# Tracing mutations in a nanobody designed against SRP19

The target is the signal recognition particle 19 kDa protein (SRP19).

Target sequence: MSRDYKGRKIVIYPQYIDSTIPRSRGRRIPRNLAVSKPKIEEIIKAANELGLNPQYEESAYPKYWWMKGRVIVDKVGSKLNTLKIIAKKIKDLRK

Starting nanobody, numbered sequentially rather than by an antibody scheme: EVQLVESGGGLVQPGGSLTLSCAASGFTSIYDTMAWYRQAPGKKRELVAYIFGESLLYYMDSVKGRFTISRDNAKNSVYLQMNSLRAEDTAVYYCAKTSNWRRNLNEDDFDYWGQGTLVTVSS

Here is the predicted structure of the unmutated complex.
């Protein structure tokens, strides 16, 4: 599927792919596939380069100032697959 | 409530440089998108550049390589370094803020606007 892929969208919070966060606190992919302390802008840049049409939304709970918000992207296969692909792309961008 | 105040405008010759500053009062976050817009007489206001986070940047095609947007989070400020200025860069420049980001941001996405600072590029 080229850059015209229009699957359903998913919501990504940084903790989903953060290797410093245990699964019990929100990590959703294996630690060895995750990245340490991913920034929102890294998720956006990775999704942009993958053609996933990212959007940033402020947290729905602004009283939790430490929650940075979330990124909405096009889904590639499963939600899990999309998270893994974005994390891998972030690792590549950090090199 | 956030207030935005621009400064640094003035008269400059073609090929010259200016640095615009935008000071924000109140709380802002690096995940606020900060933008510079400009409006020449008789023309629509147009997006010049924006910054999201510390390094997610946009520039309109006619200013790429000449203008640089940056932010100083400690000073709650955003800057536009304008080099190689041309007559067509003459405009009132506005600082704007939104709490969102998407690739196709438009004027209606921005919640807060400054009063503007005039840049005149003339021989």
């Amino acid at each position: 599927m080229s850059r015209d892929y229009k699957g359903r969208k998913i919501v990504i919070y940084p903790q989903y792919i953060d290797s410093t966060i245990p699964r019990s606190r929100g990590r959703r992919i294996p630690r060895n596939l995750a990245v340490s302390k991913p920034k929102i802008e890294e998720i956006i840049k990775a999704a942009n380069e993958l053609g996933l049409n990212p959007q940033y939304e402020e947290s729905a709970y602004p009283k939790y100032w430490w929650m940075k918000g979330r990124v909405i992207v096009d889904k590639v296969g499963s939600k899990l697959n999309t998270l893994k692909i974005i994390a891998k792309k972030i690792k590549d961008l950090r090199k | 409530e956030v207030q935005l105040v621009e400064s640094g405008g003035g008269l400059v010759q073609p090929g010259g440089s200016l640095t615009l500053s935008c000071a924000a009062s109140g709380f802002t976050s690096i995940y606020d998108t900060m933008a510079w817009y400009r409006q020449a007489p008789g023309k629509k206001r147009e997006l010049v550049a924006y910054i999201f986070g510390e390094s997610l940047l946009y520039y309109m095609d006619s200013v790429k390589g000449r203008f640089t947007i940056s932010r100083d989070n400690a000073k709650n400020s955003v800057y536009l370094q304008m080099n190689s200025l041309r007559a067509e860069d003459t405009a009132v420049y506005y600082c704007a803020k939104t709490s969102n980001w998407r690739r196709n941001l438009n004027e209606d996405d921005f919640d807060y606007w400054g009063q503007g600072t005039l840049v005149t590029v003339s021989s």

All structures and binding outcomes here are computational predictions, and none has been measured.

## Step 1: Phe52→Ile and Arg103→Thr

In the starting binder, our first working design, Phe52 of CDR2 rests against target Ile40, Glu41, Ile44 and Tyr56, while Arg103 of CDR3 hydrogen-bonds to target Asn48. If you make Phe52→Ile and Arg103→Thr, predicted binding drops sharply.

No reliable complex emerges, and the pair is discarded. The shorter side chains may fail to reach their partners, though their effects cannot be separated.

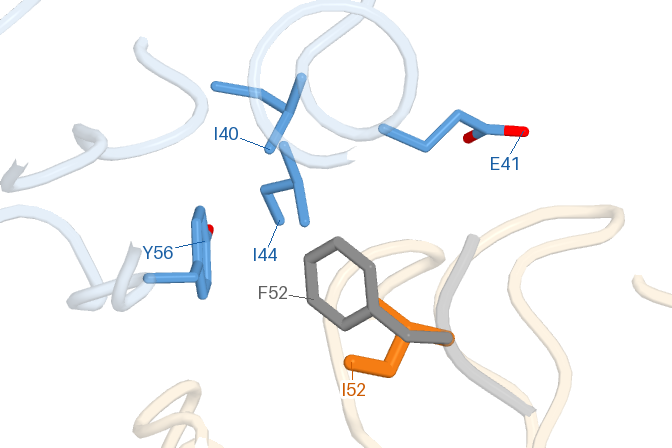
Phe52→Ile overlaid on the earlier pose, with the old side chain gray, the new one orange, and target Ile40, Glu41, Ile44 and Tyr56 blue. Here and below, any dashes link polar atoms that lie close in one sampled model; the text goes by what most predictions agree on, which may be fewer bonds.

## Step 2: Tyr31→Glu and Arg102→Asp

Binder Tyr31, in CDR1, lies against target Ile40 and Tyr56, and Arg102, in CDR3, grazes target Pro54 and Gln55. The binder with both mutations should bind far less avidly than the working design, which stays.

The variant cannot be placed with confidence. Putting a carboxylate against a hydrophobic patch is probably costly, because it must give up water.

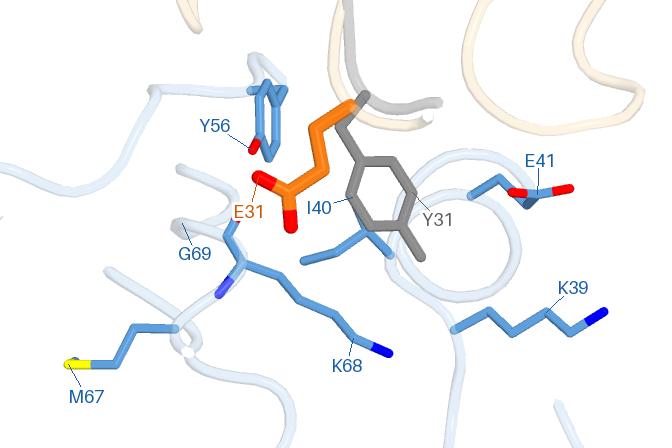
Tyr31→Glu overlaid on the earlier pose, near target Lys39, Ile40, Glu41 and Tyr56.

## Step 3: Glu54→Arg, Asn100→Ile and Trp101→Tyr

The backbone of binder Glu54 (CDR2) hydrogen-bonds to target Glu41. In CDR3, Asn100 brushes target Tyr56, Glu57 and Glu58, while Trp101 contacts target Ile44, Pro54 and Gln55 and bonds backbone to backbone with Tyr56. This variant is predicted to be roughly affinity-neutral and is not adopted.

Both backbone bonds survive. Binder Tyr101 contacts target Ile44 and Tyr56 and gains a hydrogen bond to Asn48 as binder Arg103 loses its own, perhaps an even trade. Binder Ile100 only grazes target Tyr56.

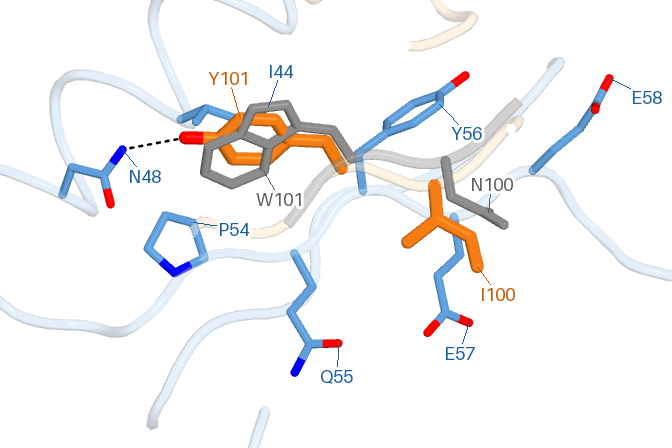
Trp101→Tyr and Asn100→Ile beside target Ile44, Asn48 and Pro54 through Glu58.

## Step 4: Asn100→Thr and Trp101→Tyr

Binder Asn100 again starts with only glancing contacts, and Trp101 lies across target Ile44, Pro54 and Gln55. For predicted binding, the pair is beneficial, and both mutations enter the working design.

Binder Thr100 hydrogen-bonds to the backbone of target Tyr56. Tyr101 keeps its backbone pairing and its contact with target Ile44, and bonds to Asn48, against which binder Arg103 now rests. Since Tyr101 also appears in step 3, threonine's bond plausibly makes the difference, although position 54 differs too.

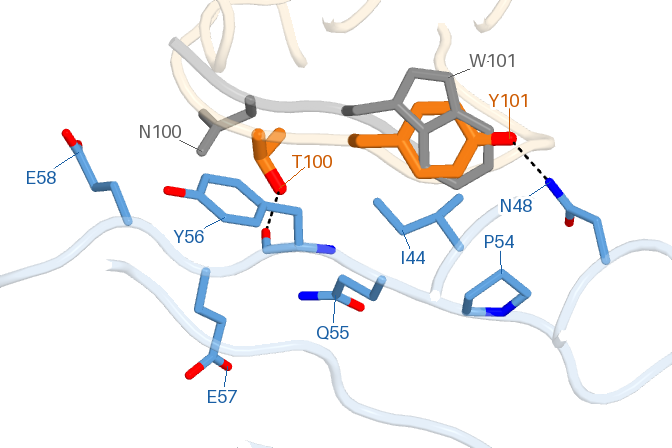
Trp101→Tyr and Asn100→Thr beside target Ile44, Asn48 and Pro54 through Glu58.

## Step 5: Leu56→Ile and Arg102→Gly

Binder Leu56 (CDR2) sits against target helix residues Glu41, Ile44 and Lys45, and binder Arg102 skims target Pro54 and Gln55. If you make these mutations, modelled binding falls steeply, so neither is kept.

Ile56 retains leucine's partners, but binder Phe27, Ser99 and Arg103 lose their packing against target Pro62, Glu58 and Asn48, respectively. A flexible glycine may loosen CDR3.

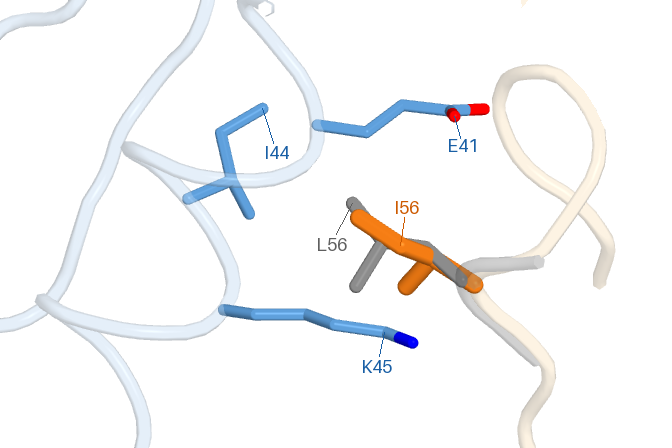
Leu56→Ile with target Glu41, Ile44 and Lys45.

## Step 6: Gly53→Tyr and Arg103→Lys

Binder Gly53 (CDR2) just reaches target Glu41, while binder Arg103 leans on target Asn48. This variant should bind much less avidly than the working design and is dropped.

Binder Tyr53 packs against target Glu41 and, along with Tyr31, hydrogen-bonds to it. However, Lys103 finds no lasting partner, and CDR2 loses a backbone bond to target Glu41 and packing against Ile40 and Lys45. Those losses may outweigh the gains.

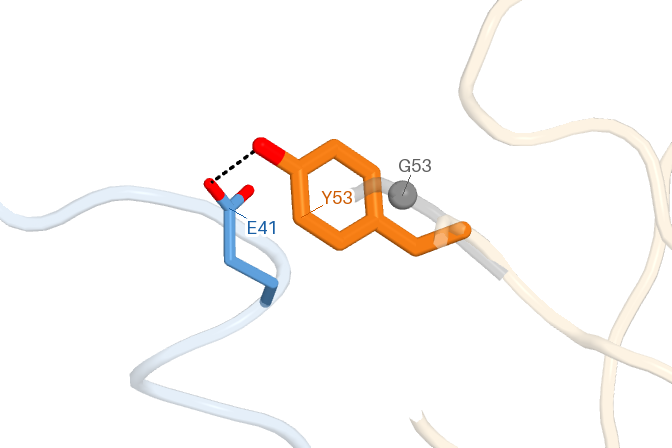
Gly53→Tyr with target Glu41.

## Step 7: Ile30→Val and Arg103→Leu

Binder Ile30 (CDR1) lightly touches target Glu41, and binder Arg103 lies against target Asn48. The variant is computed to be affinity-reducing, leaving the working design unchanged.

Val30 has no stable contact, and Leu103 only grazes target Asn48. Arginine's long, polar side chain may suit that amide better than threonine, lysine or leucine does, though none of them is tested alone.

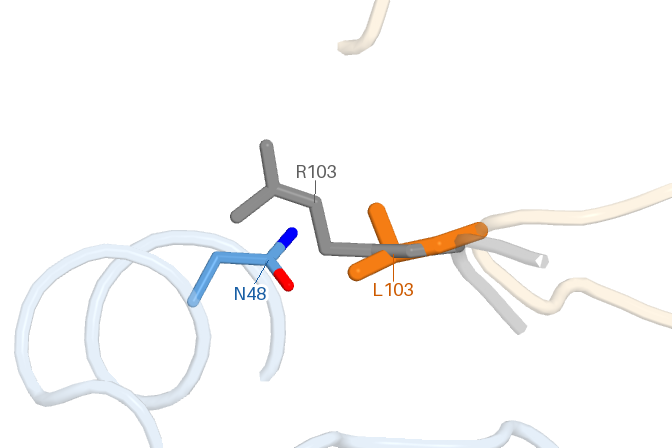
Arg103→Leu with target Asn48.

## Step 8: Gly53→His and Leu56→Ile

Both CDR2 positions face the target helix, Gly53 scarcely meeting Glu41 and Leu56 covering Glu41, Ile44 and Lys45. For predicted binding, the pair is strongly beneficial and is carried forward.

Binder His53 packs against target Glu41 and hydrogen-bonds to it. Binder Tyr31 bonds to it too, while Glu54 loses its backbone bond. Ile56 keeps the same partners, so the new donors around the carboxylate are the likelier cause. Tyr53 makes similar bonds in step 6, where its larger ring or the accompanying Lys103 may spoil the gain.

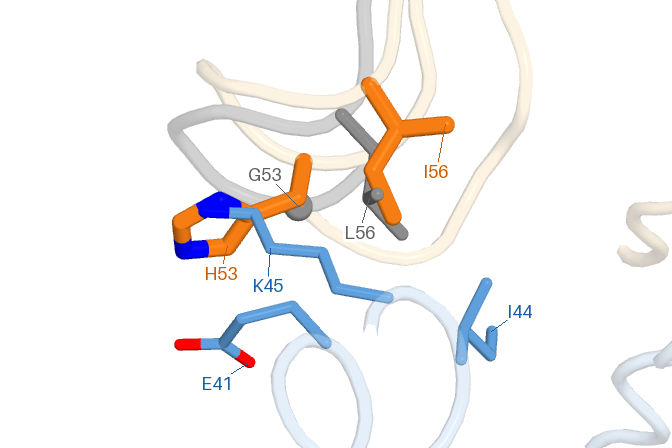
Leu56→Ile and Gly53→His with target Glu41, Ile44 and Lys45.

## Step 9: Asp32→His and Leu57→Ile

Neither binder Asp32 (CDR1) nor Leu57 (CDR2) touches the target consistently. If you make both mutations, predicted binding goes down, and the working design stands.

The new residues make no steady contact either. Target Glu41, however, trades its bonds with binder Tyr31 and His53 for bonds to the CDR2 backbone, and sits near the like-charged binder Glu54. This indirect rearrangement may explain the loss.

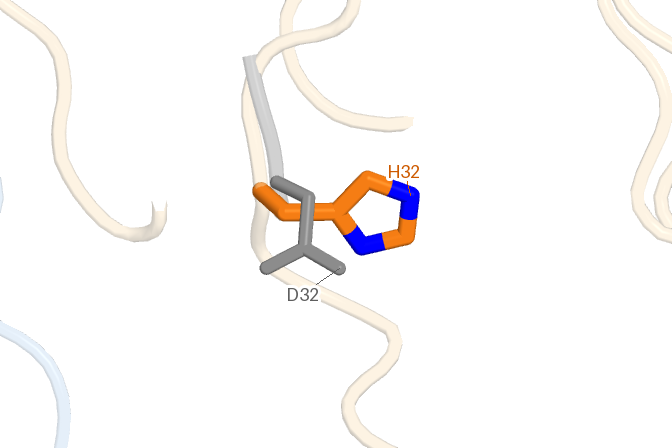
Asp32→His, with no target residue close enough to draw.

## Step 10: Phe27→Tyr, Thr28→Leu and Asp32→His

None of these CDR1 residues currently holds a steady target contact. The binder with all three mutations should bind more avidly than the working design, and replaces it.

His32 now hydrogen-bonds to target Glu58, Tyr27 brushes target Pro62, and Leu28 has no regular partner. The new bond is a plausible contributor, but His32 does not form it in step 9, so its value seems to depend on the surrounding residues.

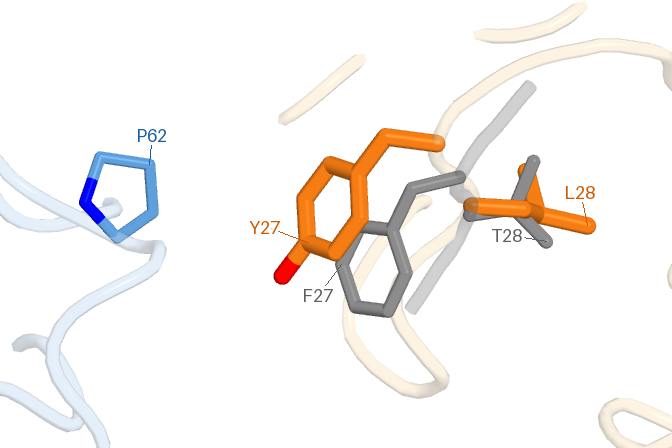
Phe27→Tyr and Thr28→Leu with target Pro62.

## Step 11: Tyr31→Trp and Ser99→Gly

Binder Tyr31 covers target Ile40 and Tyr56 and bonds to Glu41, while Ser99 (CDR3) skims target Tyr56 and Glu58. The variant is predicted to be strongly affinity-reducing and is set aside.

The model finds no dependable binding arrangement. Tryptophan is bulkier and lacks tyrosine's hydroxyl, and glycine may make CDR3 too mobile. Either could be responsible.

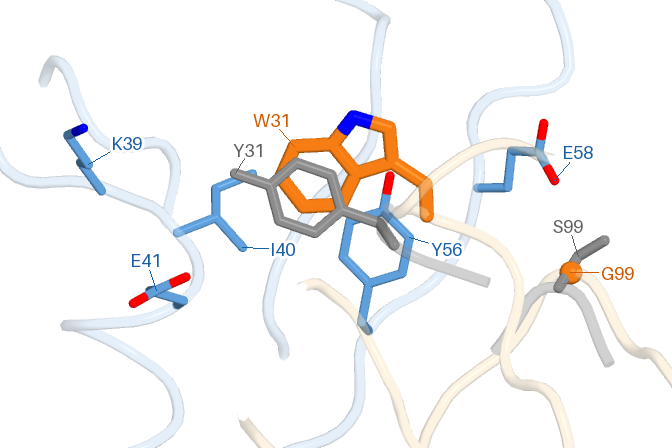
Tyr31→Trp and Ser99→Gly near target Ile40, Glu41, Tyr56 and Glu58.

## Step 12: Ser55→Leu and Tyr101→Phe

Binder Ser55 (CDR2) and Tyr101 hydrogen-bond to target Lys45 and Asn48, respectively. For modelled binding, these mutations are very harmful, and neither is retained.

Leu55 lies against target Glu41 and Lys45, and Phe101 against target Ile44 and Pro54 with its backbone pairing intact. Both side-chain bonds vanish, however, and binder Phe52 and Ile56 lose some packing. Nonpolar contact apparently cannot replace the hydroxyls here.

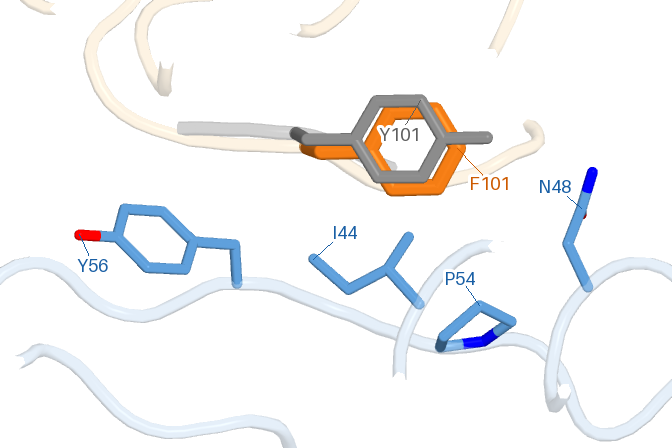
Tyr101→Phe with target Ile44, Asn48, Pro54 and Tyr56.

## Step 13: Tyr31→Ala, Phe52→Trp and Tyr101→Phe

Together, these binder rings cover target Ile40, Ile44 and Tyr56, with the tyrosines bonding to target Glu41 and Asn48. If you make all three mutations, predicted binding plunges, and the working design remains.

There is no trustworthy complex to inspect. Alanine probably leaves a gap, tryptophan may crowd its site, and both hydroxyls are gone.

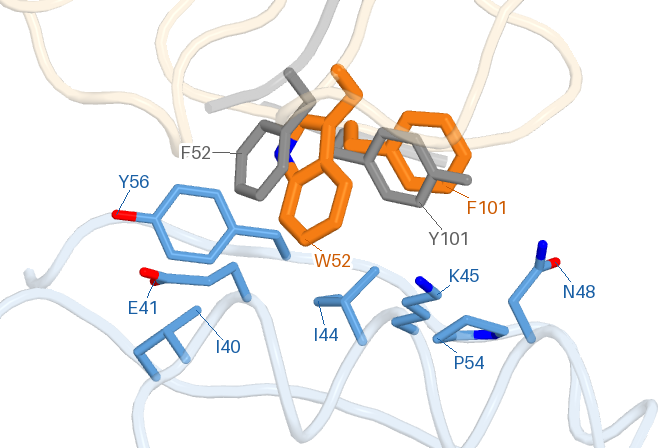
Tyr101→Phe and Phe52→Trp near target Ile40, Glu41, Ile44, Asn48 and Tyr56.

## Step 14: His32→Ser, Ser55→His and Tyr101→Ile

Binder His32, Ser55 and Tyr101 hydrogen-bond to target Glu58, Lys45 and Asn48, in that order. The mutated binder should bind far less avidly than the working design and is discarded.

Its position on the target is uncertain. Hydrogen bonds need precise distances, so even polar replacements may miss their partners, and isoleucine's side chain cannot form one at all.

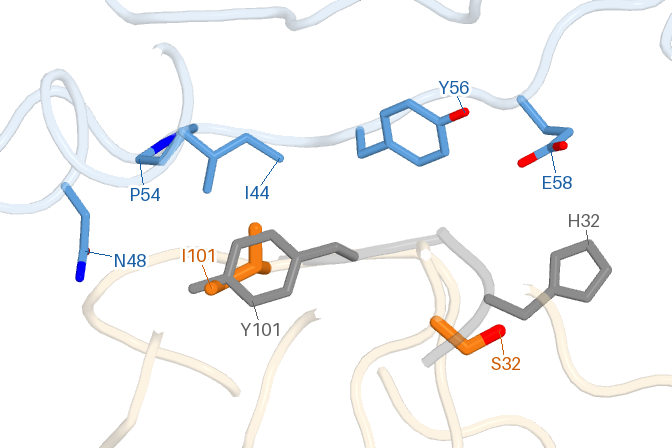
Tyr101→Ile and His32→Ser near target Ile44, Asn48, Tyr56 and Glu58.

## Step 15: Tyr31→Leu, Phe52→Gly and Ser55→Tyr

Binder Tyr31 and Phe52 share target Ile40 and Tyr56, while binder Ser55 bonds to target Lys45. This variant is expected to reduce affinity greatly and is not kept.

No convincing complex is predicted. Removing both rings likely strips away the hydrophobic center of the interface, and tyrosine may not fit where serine sits.

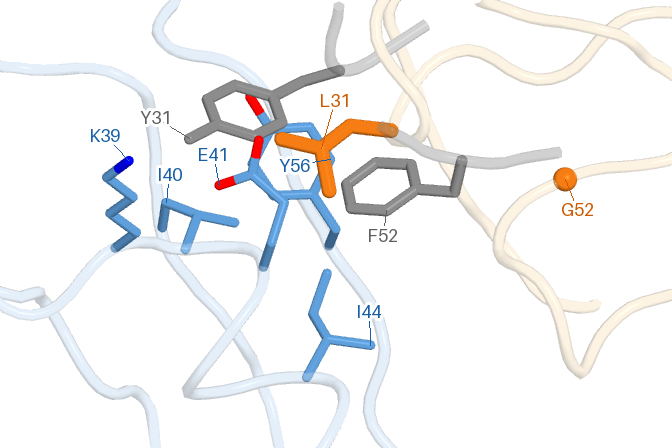
Tyr31→Leu and Phe52→Gly near target Ile40, Glu41, Ile44 and Tyr56.

## Step 16: His53→Gly and Arg102→Tyr

Binder His53 touches and bonds to target Glu41, and binder Arg102 now rests on target Gln55. For predicted binding, the pair is highly detrimental and is rejected.

Tyr102 still meets target Gln55. Gly53 hardly reaches target Glu41, which also loses binder Tyr31's bond and turns to binder Glu54 and Ser55. This resembles step 8 in reverse and suggests that His53 organizes the site, although losing Arg102 may also matter.

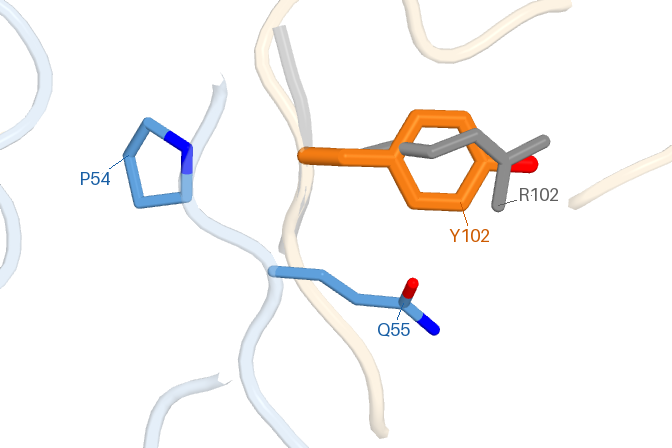
Arg102→Tyr with target Pro54 and Gln55.

## Step 17: Tyr31→His and Phe52→Trp

Binder Tyr31 bonds to target Glu41 and, with Phe52, covers the target's Ile40, Ile44 and Tyr56 patch. If you make these two mutations, computed binding falls a long way, so both are dropped.

The new rings preserve the packing, and Trp52 also meets target Glu41, but His31 makes no bond to it. Being aromatic seems insufficient without suitable reach and shape.

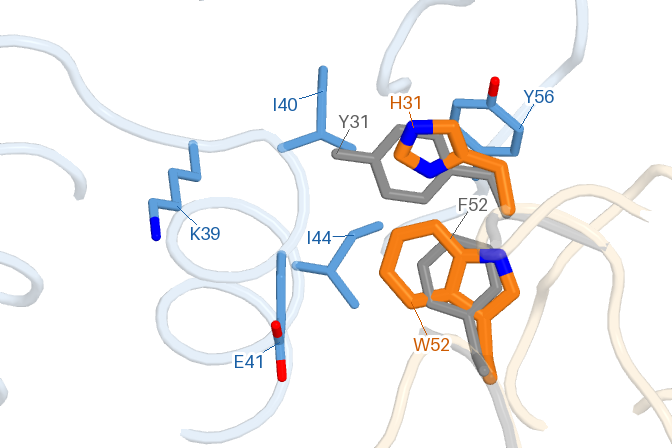
Phe52→Trp and Tyr31→His near target Ile40, Glu41, Ile44 and Tyr56.

## Step 18: Phe52→Tyr and Tyr101→Trp

Binder Phe52 nestles among target Ile40, Ile44 and Tyr56, while binder Tyr101 spans target Ile44 and Asn48. This variant should bind much less avidly than the working design, which is retained.

It cannot be docked reliably. Because Trp101 is compatible with the starting complex, suspicion falls on burying Tyr52's hydroxyl, though losing the bond to target Asn48 could contribute.

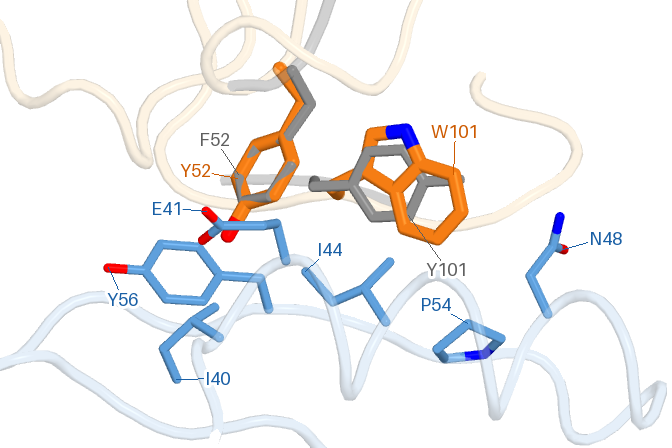
Tyr101→Trp and Phe52→Tyr near target Ile40, Ile44, Asn48 and Tyr56.

## The final design and what the target wants

The best design overall comes from step 10 and is predicted to bind far better than the start. It carries Phe27→Tyr, Thr28→Leu, Asp32→His, Gly53→His, Leu56→Ile, Asn100→Thr and Trp101→Tyr.

Final sequence: EVQLVESGGGLVQPGGSLTLSCAASGYLSIYHTMAWYRQAPGKKRELVAYIFHESILYYMDSVKGRFTISRDNAKNSVYLQMNSLRAEDTAVYYCAKTSTYRRNLNEDDFDYWGQGTLVTVSS

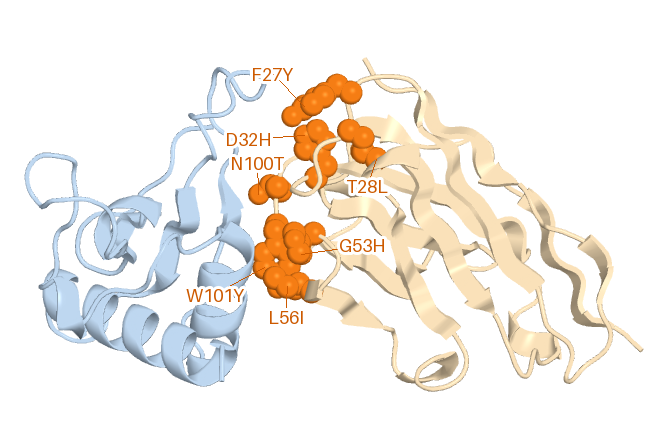
The final complex, with the target pale blue, the binder pale orange, and side chains that differ from the start as orange spheres.

The predictions favor a closely fitted hydrophobic center, with binder Tyr31 and Phe52 over target Ile40, Ile44 and Tyr56, and aliphatic binder Ile56 against the target helix. Around it, they favor hydrogen bonds from binder Tyr31 and His53 to target Glu41, binder His32 to target Glu58, and binder Ser55 to target Lys45. In CDR3, Thr100 and Tyr101 hold the backbone of target Tyr56, while Tyr101's hydroxyl reaches target Asn48.

The predictions disfavor resizing the rings at binder positions 31 and 52, putting charge into that center, removing the hydroxyls at 55 and 101, and adding glycine to CDR3. Every variant replacing binder Arg102 or Arg103 also fares worse, although only Arg102, against target Gln55, is among the final contacts. Because the mutations always come in groups, each single-position preference remains an inference.